# Fitting a nanobody to an Aspergillus lipocalin-like protein

A surface that mixes greasy side chains with exposed backbone and charged groups poses an awkward problem. A binder must cover the hydrocarbon while replacing the hydrogen bonds that polar groups lose when water leaves. Our target, a lipocalin-like domain-containing protein from Aspergillus, offers such a site across its strands and loops.

Every structure and outcome here is computed, and none has been tested in an assay.

Target sequence: MPSATGALSANFNNFTGKWNVEGYEAELHGNFSQSVENWQSDATLEYDNVQDLVGTFSVQSGPSYVGVLDISLTLTNQAGKQIKITGPLSSPISQRTPIAGQGSWSIRM

Starting nanobody: QVQLVESGGSLVQPGGSLRLSCAASGRTESIEATGWFRQAPGKEREFVAAIVLKSGNINYADSAKGRFTLSRDNTKNTVYLQMNSLKPDDTAVYYCAAVSRERERGSTELNYYWGQGTQVTVSS

This is the structural model for those sequences.
Amino acid sequence: MPSATGALSANFNNFTGKWNVEGYEAELHGNFSQSVENWQSDATLEYDNVQDLVGTFSVQSGPSYVGVLDISLTLTNQAGKQIKITGPLSSPISQRTPIAGQGSWSIRM
Amino acid sequence: QVQLVESGGSLVQPGGSLRLSCAASGRTESIEATGWFRQAPGKEREFVAAIVLKSGNINYADSAKGRFTLSRDNTKNTVYLQMNSLKPDDTAVYYCAAVSRERERGSTELNYYWGQGTQVTVSS
């Protein structure tokens, strides 16, 4: 499964991320269903196809969490394709929180 | 793949000091972060202090700030928690934890590893 390294961060419930994926600049923006402490991660994006990084997505409740030392997000796009984001936090946070949410991709050359 | 062994837990008087150690072995090069958690009787396990190894960033729980200091030795396989000005509320089992990146076929998942715990008792 292809992967790209990049960054994901959150301020309260808002999150943003950015990766270079096969020459494309892939950004995502969204909101979690609940607020968590502010955080940053050097995050790895795992994907099947760069064309899956388009449109809207949900952050799946159940497998997705933030903290204490890492993050793991499972995204599902409109076509039902799963995209996974994992990484260590740049600074630890106080509690591991299961999360859900939604957002969208923005992709550019 | 990673084993963690805590040591240093003891009975101490209020106001006293204690140093906990966590020695890591196995695939220690895969460790991304390590730190200390604690669990008092009847309470949930709570964060105490941790370091993210790549950045060197350290964070402390509010209850630990100013009293506890997290440090590493030069080998980076052992972390320490120096605990000063101990209070009865610090009585707990202290656990070392590490987050390691596991590289499976087509995946780079992160996993937590835990030590067995070491008892700290602050007697009033």

Numbering runs sequentially along each chain, without an antibody scheme. Each round changes the nanobody and compares the result with the working design, the best so far.

## CDR3 and the target's strands

Round 1. What happens with leucine in place of Val99 and asparagine in place of Leu110? In CDR3, Val99 touches the target's Leu69, while Leu110 lies against its Asp70, Gly87 and Pro88.

Prediction: The variant binds more tightly in the model and becomes the working design. Leu99 reaches the target's Leu69, Asp70 and Pro88, and Asn110 hydrogen-bonds to Asp70 and the Ile71 backbone. The binder's Arg101 also gains contacts. The pair plausibly matches greasy and polar partners better, though neither change can claim sole credit.

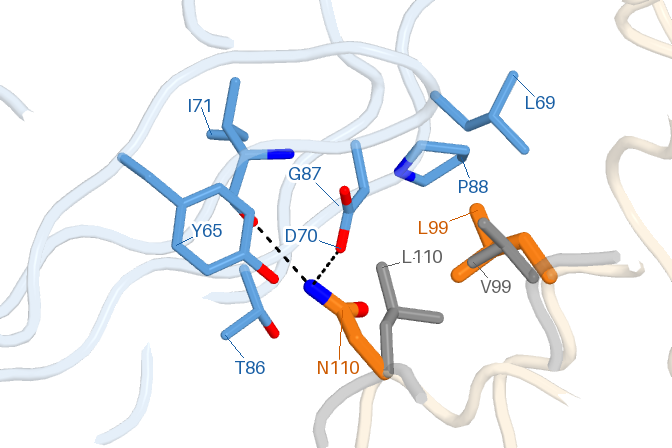
Leu99 and Asn110 near the target's Leu69, Asp70, Ile71 and Pro88, with old side chains gray, new ones orange and target residues blue. Dashes in these pictures mark polar contacts in a single prediction; the discussion ignores those that don't recur across predictions.

Round 2. What about asparagine in place of Ile51 and histidine in place of Arg101? Ile51, in CDR2, only grazes the target's Pro92. Arg101 hydrogen-bonds to its Thr86 and rests on Gly87 and Pro88.

Prediction: A loss of affinity is expected, so the working design stays. Asn51 remains marginal, and His101 makes no lasting contact. Histidine may lack the necessary reach, though Asn51 could also disturb the fold.

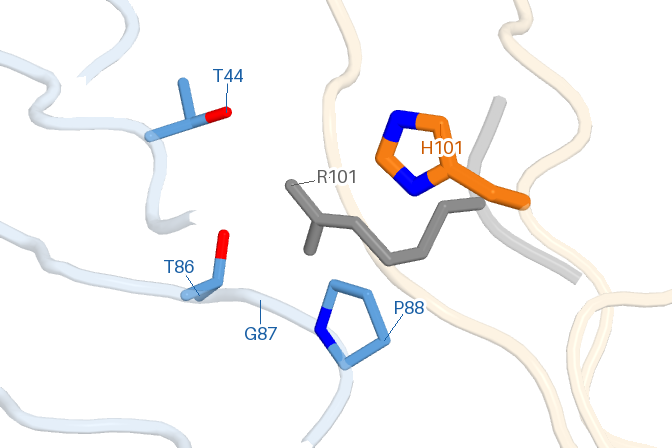
Histidine in place of Arg101, near the target's Thr86, Gly87 and Pro88.

## CDR2 and the loop around Pro92

Round 3. How does the design take threonine in place of Ser55 and asparagine in place of Gly106? Ser55 hydrogen-bonds to the target's Ser90 backbone; Gly106, in CDR3, brushes its Met1.

Prediction: Modelled affinity is about the same, and neither change is kept. Thr55 preserves the hydrogen bond and adds contact with Ser90, while Asn106 skims the target's Lys84. The binder's Arg101 loses its bonds to Thr86, perhaps offsetting any benefit.

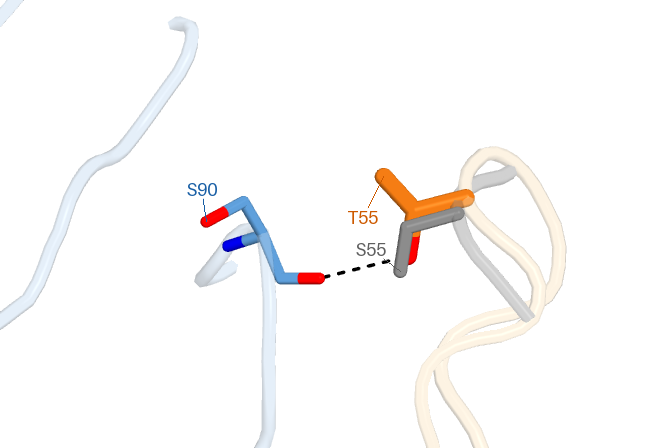
Threonine in place of Ser55, beside the target's Ser90.

Round 4. What follows from phenylalanine in place of Val52 and histidine in place of Leu99? Val52 sits against the target's Leu89 through Pro92, and Leu99 against its Leu69, Asp70 and Pro88.

Prediction: The variant is far less likely to bind, by the model, and is dropped. No reliable arrangement emerges. Either ring could crowd a spot that suits an aliphatic side chain.

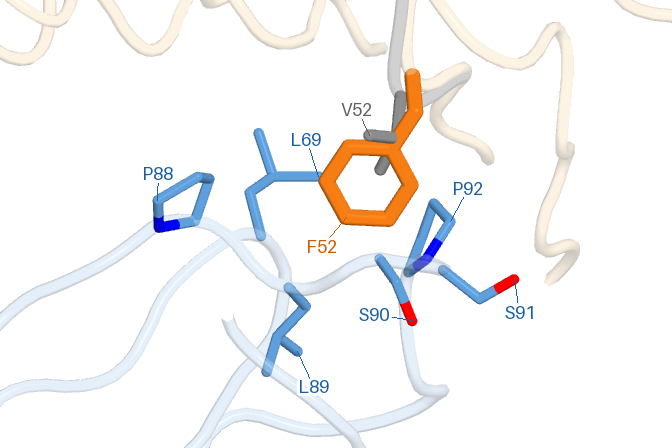
Phenylalanine in place of Val52, laid onto the working design's pose near the target's Leu69 and Leu89 through Pro92.

Round 5. And asparagine in place of Ala50, with arginine in place of Ser107? Ala50 touches the target's Pro92; Ser107, in CDR3, hydrogen-bonds to its Glu46.

Prediction: A large predicted loss rules this pair out. The model finds no convincing placement. One possibility is that asparagine is too large and polar for the space beside the proline ring.

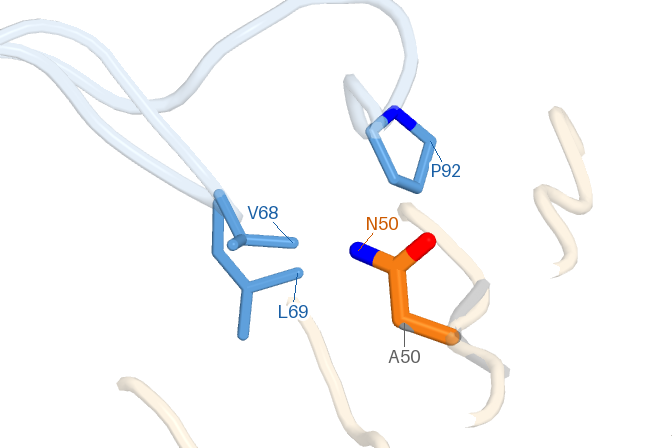
Asparagine in place of Ala50, laid onto the working design's pose near the target's Val68, Leu69 and Pro92.

Round 6. What comes of asparagine in place of Lys54 and glutamine in place of Asn59? Lys54 forms a salt bridge with the target's Asp42. Asn59 touches its Pro92 and hydrogen-bonds to that residue's backbone.

Prediction: The variant is predicted to bind more weakly and is set aside. Asn54 has no steady partner, and Gln59 touches the target's Pro92 and Ile93 without the hydrogen bond. Losing these polar anchors probably outweighs the added contact.

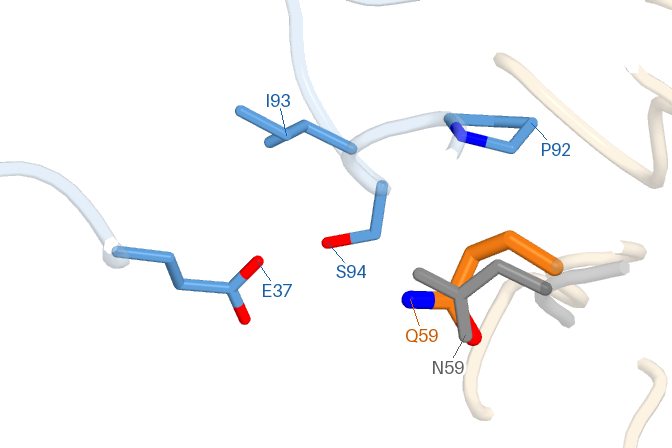
Glutamine in place of Asn59, near the target's Pro92, Ile93 and Ser94.

Round 7. What is the effect of lysine in place of Ala33 and methionine in place of Ala50? Ala33, in CDR1, meets the target's Leu69, and Ala50 its Pro92.

Prediction: The pair is predicted to destabilize the complex severely and is discarded. The binder's position becomes uncertain. Long side chains may hold the surfaces apart, and lysine would bring a charge against leucine.

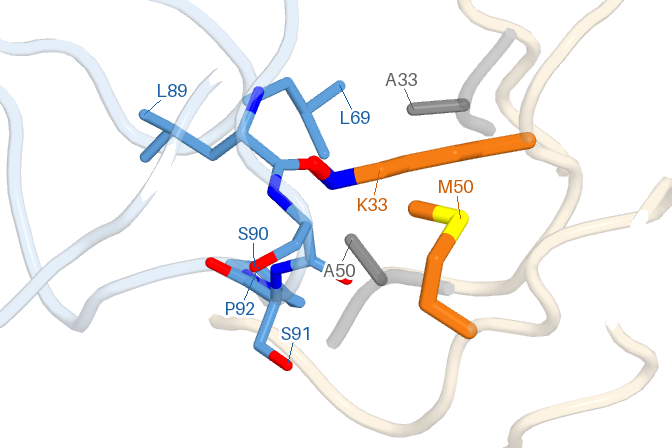
Lys33 and Met50 in place of alanines, near the target's Leu69 and Pro92.

## The polar contacts of CDR3

Round 8. How do glutamine in place of Thr108 and leucine in place of Tyr112 fare? Thr108 hydrogen-bonds through its backbone to the target's Glu46. Tyr112 lies on the target's Leu69 and Asp70 and hydrogen-bonds to the latter.

Prediction: They are expected to reduce affinity and are not kept. Gln108 retains the backbone bond, but Leu112 hardly reaches Leu69. The likelier cost is losing tyrosine, whose ring and hydroxyl serve a greasy and a charged neighbor at once.

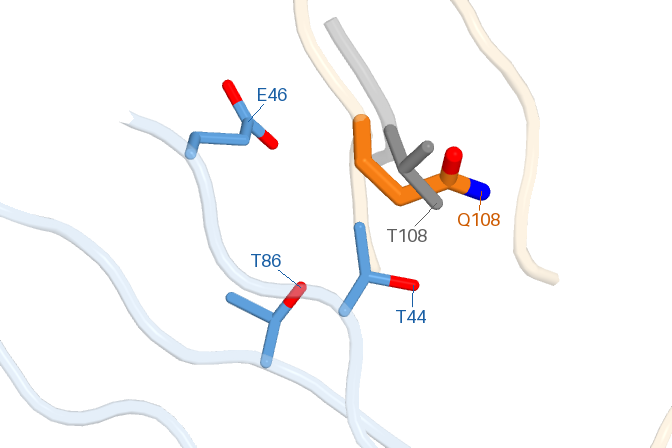
Glutamine in place of Thr108, near the target's Thr44, Glu46 and Thr86.

Round 9. What about tryptophan in place of Arg101 and asparagine in place of Ser107? Arg101 runs along the target's Thr86 through Pro88, hydrogen-bonding to Thr86, and Ser107 bonds to its Glu46.

Prediction: Computed binding is essentially unchanged, so the working design stands. Trp101 covers the same stretch without hydrogen bonds, and Asn107 has no stable contact. A broad ring may compensate for the lost bonds, suggesting that coverage matters more than charge at 101.

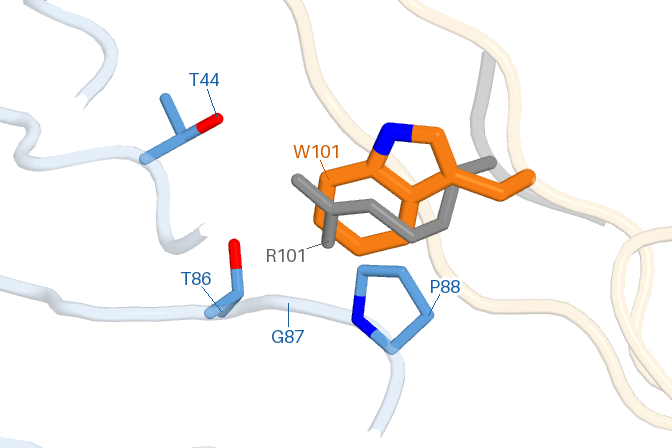
Tryptophan in place of Arg101, near the target's Thr86, Gly87 and Pro88.

## Around Leu69 and the neighboring rim

Round 10. What happens with asparagine in place of Ala50 and isoleucine in place of Val52? Both old residues touch the target's Pro92, and Val52 also meets Leu89 through Ser91.

Prediction: Binding is predicted to be far weaker, and the pair is dropped. There is no trustworthy structure to inspect. Asn50 is shared with round 5, making it the likelier cause.

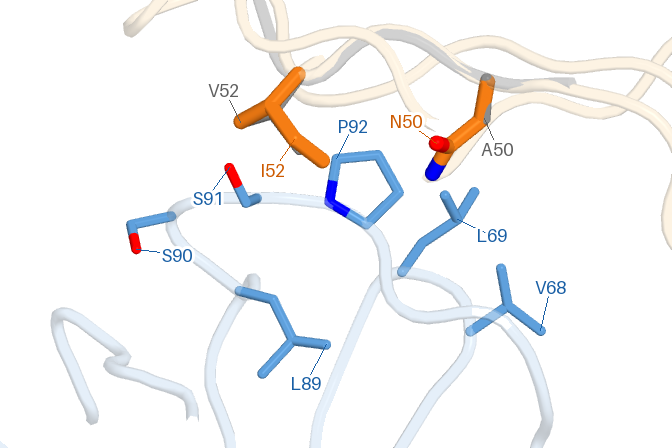
Asn50 and Ile52 laid onto the working design's pose, near the target's Leu69 and Leu89 through Pro92.

Round 11. How about arginine in place of Asn57 and isoleucine in place of Leu99? Asn57, in CDR2, hydrogen-bonds to the target's Ser90 backbone and Ser91. Leu99 contacts its Leu69, Asp70 and Pro88.

Prediction: The model makes binding much less likely, and neither change is kept. The complex is poorly defined. Since the similarly branched valine was accommodated at 99, suspicion leans toward arginine disrupting asparagine's short-range bonds.

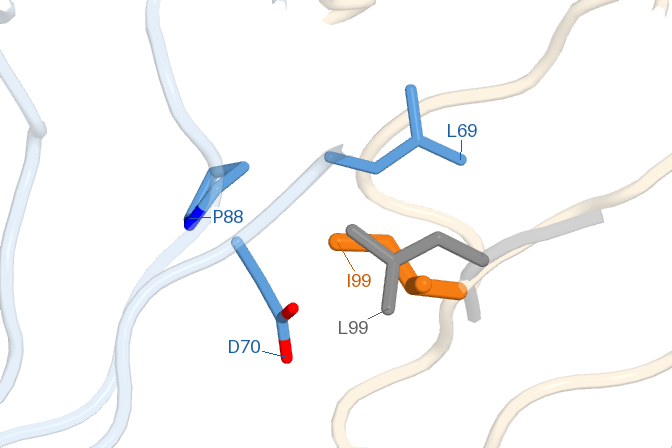
Isoleucine in place of Leu99, near the target's Leu69, Asp70 and Pro88.

Round 12. What follows from tyrosine in place of Gly106 and arginine in place of Ser107? Gly106 grazes the target's Met1, and Ser107 hydrogen-bonds to its Glu46.

Prediction: This is a predicted loss, leaving the working design as it is. Tyr106 adds little contact, and Arg107 loses the Glu46 bond and lands near the target's Lys84. Repulsion in this arrangement may contribute, as may losing glycine's flexibility.

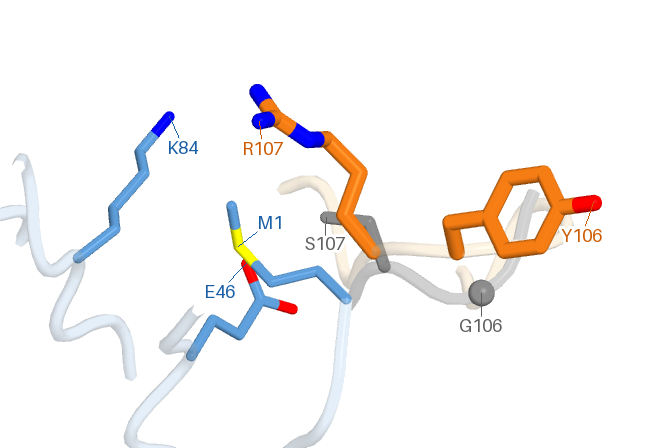
Tyr106 and Arg107 near the target's Met1, Glu46 and Lys84.

Round 13. And glutamate in place of Leu99, with phenylalanine in place of Asn110? Both old residues meet the target's Asp70. Leu99 also touches Leu69 and Pro88, and Asn110 bonds to the Ile71 backbone.

Prediction: The changes are expected to reduce affinity sharply and are discarded. No dependable binding mode appears. Glutamate would put a negative charge near Asp70, and phenylalanine cannot replace asparagine's hydrogen bonds.

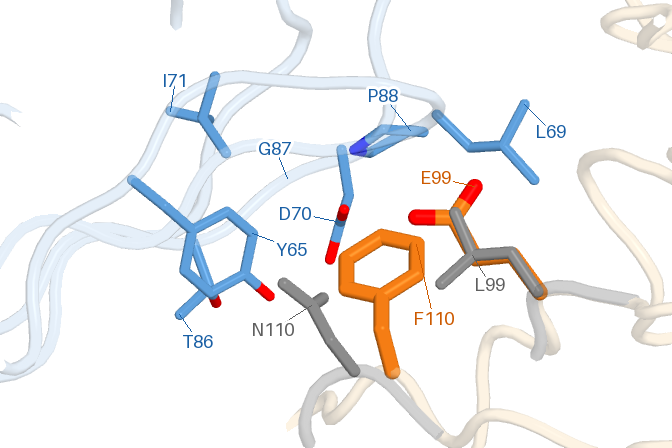
Glu99 and Phe110 laid onto the working design's pose, near the target's Leu69, Asp70, Ile71 and Pro88.

Round 14. What comes of isoleucine in place of Asn57 and glycine in place of Leu99? Asn57 bonds to the target's Ser90 and Ser91, while Leu99 spans its Leu69, Asp70 and Pro88.

Prediction: A steep predicted loss means neither is carried forward. The model cannot place the binder with confidence. Isoleucine offers no side-chain hydrogen bonds and glycine would leave a gap, so either could be responsible.

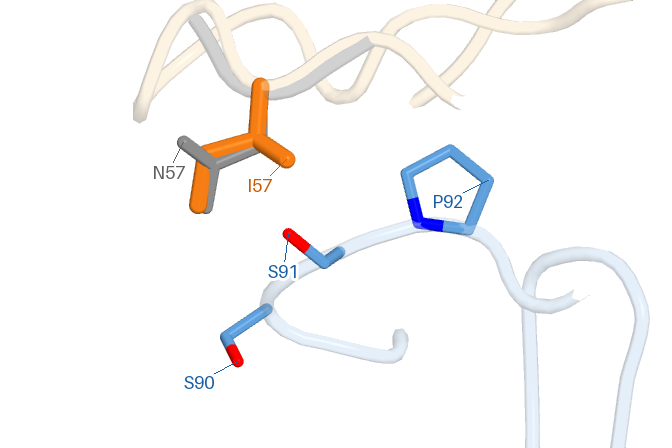
Isoleucine in place of Asn57, laid onto the working design's pose near the target's Ser90, Ser91 and Pro92.

Round 15. How do asparagine in place of Leu99 and alanine in place of Gly106 fare? Leu99 rests on the target's Leu69, Asp70 and Pro88; Gly106 only skims its Met1.

Prediction: The variant is predicted to bind far more weakly and is dropped. Its placement is unresolved. Asparagine is close to leucine in size, which points to polarity as the problem, although Ala106 is not cleared.

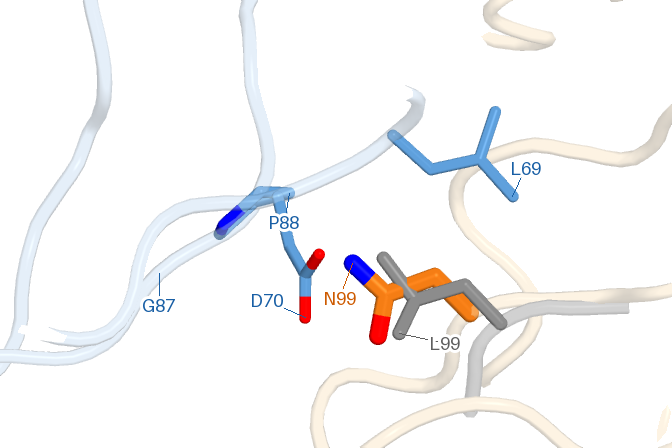
Asparagine in place of Leu99, near the target's Leu69, Asp70 and Pro88.

## CDR1, CDR2 and their neighbors

Round 16. What is the effect of methionine in place of Glu32 and isoleucine in place of Ala50? Glu32, in CDR1, lies against the target's Pro88, and Ala50 against its Pro92.

Prediction: The pair is predicted to destabilize the complex greatly and is set aside. The binder shifts, with Met32 making no steady contact and Ile50 just brushing the target's Leu89. The framework's Phe47 leaves the target's Val68 and Ser94 for Pro92. Even greasy bulk seems unwelcome at 50.

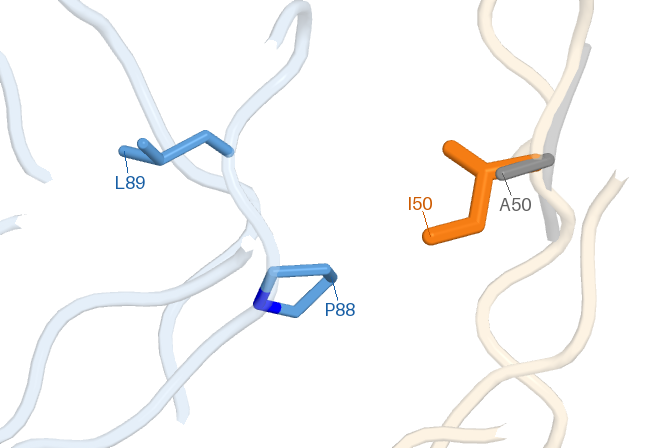
Isoleucine in place of Ala50 near the target's Pro88 and Leu89, with the old binder laid onto the new pose.

Round 17. What happens with isoleucine in place of Val52 and arginine in place of Ser107? Val52 contacts the target's Leu89 through Pro92, and Ser107 hydrogen-bonds to its Glu46.

Prediction: A large predicted gain makes this the working design. Ile52 keeps valine's contacts and also reaches the target's Leu69, Arg107 lies against its Met1, and the binder's Phe47 picks up Pro92. Isoleucine's extra carbon plausibly fills spare room, though the credit cannot be divided. Both changes appeared in earlier predicted losses, so their partners evidently matter.

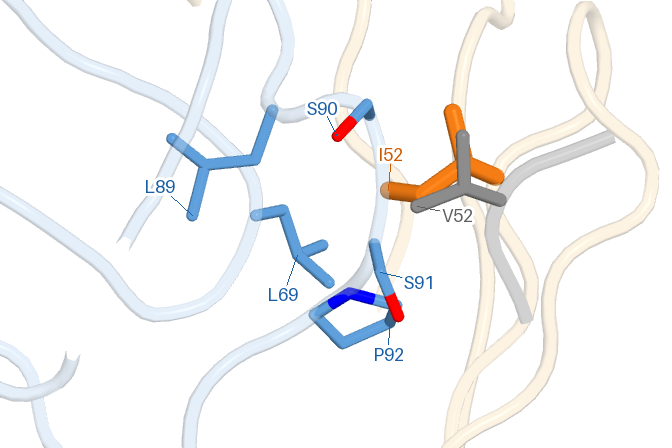
Isoleucine in place of Val52, near the target's Leu69 and Leu89 through Pro92.

Round 18. What about glycine in place of Ala33 and proline in place of Asn57? Ala33 touches the target's Leu69. Asn57 bonds to its Ser90 backbone and rests on Ser91.

Prediction: Affinity is expected to fall substantially, so neither change is kept. Gly33 scarcely reaches Leu69, and Pro57 still touches Ser91 but cannot donate the hydrogen bond. The binder's Lys54 also loses its salt bridge, perhaps because proline reshapes CDR2.

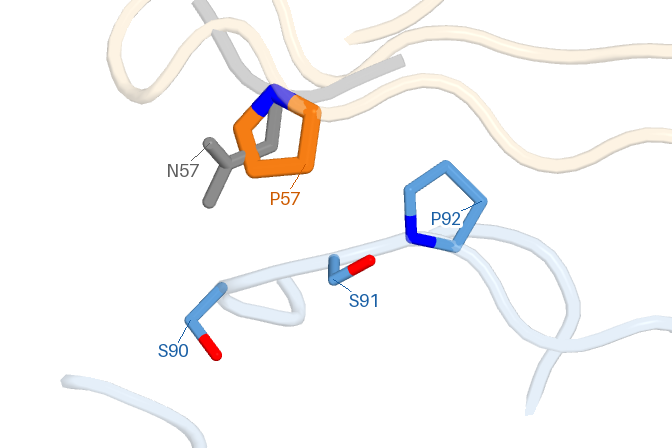
Proline in place of Asn57, near the target's Ser90, Ser91 and Pro92.

## What this target wants

The best design comes from round 17 and carries Ile52, Leu99, Arg107 and Asn110. It is predicted to bind far more tightly than the starting nanobody, with a confidently modelled interface.

Final sequence: QVQLVESGGSLVQPGGSLRLSCAASGRTESIEATGWFRQAPGKEREFVAAIILKSGNINYADSAKGRFTLSRDNTKNTVYLQMNSLKPDDTAVYYCAALSRERERGRTENNYYWGQGTQVTVSS

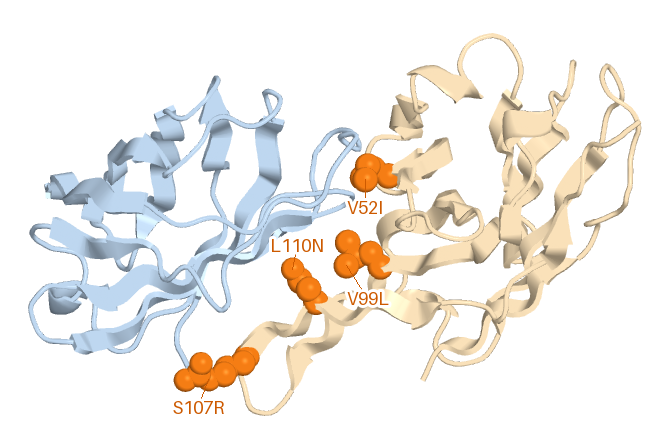
The final complex, with the target pale blue, the binder pale orange and side chains that differ from the start as orange spheres.

The predictions favor a closely fitted hydrophobic center over the target's Val68, Leu69, Pro88 and Pro92. The binder supplies it with small alanines at 33 and 50, medium aliphatic side chains at 52 and 99, and the framework's Phe37 and Phe47.

Around that center, they favor precise polar partners. The binder's Ser55, Asn57 and Asn59 bond to the target's Ser90 and Pro92 backbone, while its Asn110 and Tyr112 serve Asp70. Its Lys54 pairs with the target's Asp42, and its Arg103 and Thr108 with Glu46. Position 101 appears to need a large side chain, such as arginine or tryptophan, and Arg107 fits when Gly106 is retained.

The predictions argue against enlarging Ala50, putting a ring at 52, making 99 polar or tiny, and giving up Asn57 or Tyr112. Because every change came with a partner, these are inferences, best supported where a position was revisited with different partners.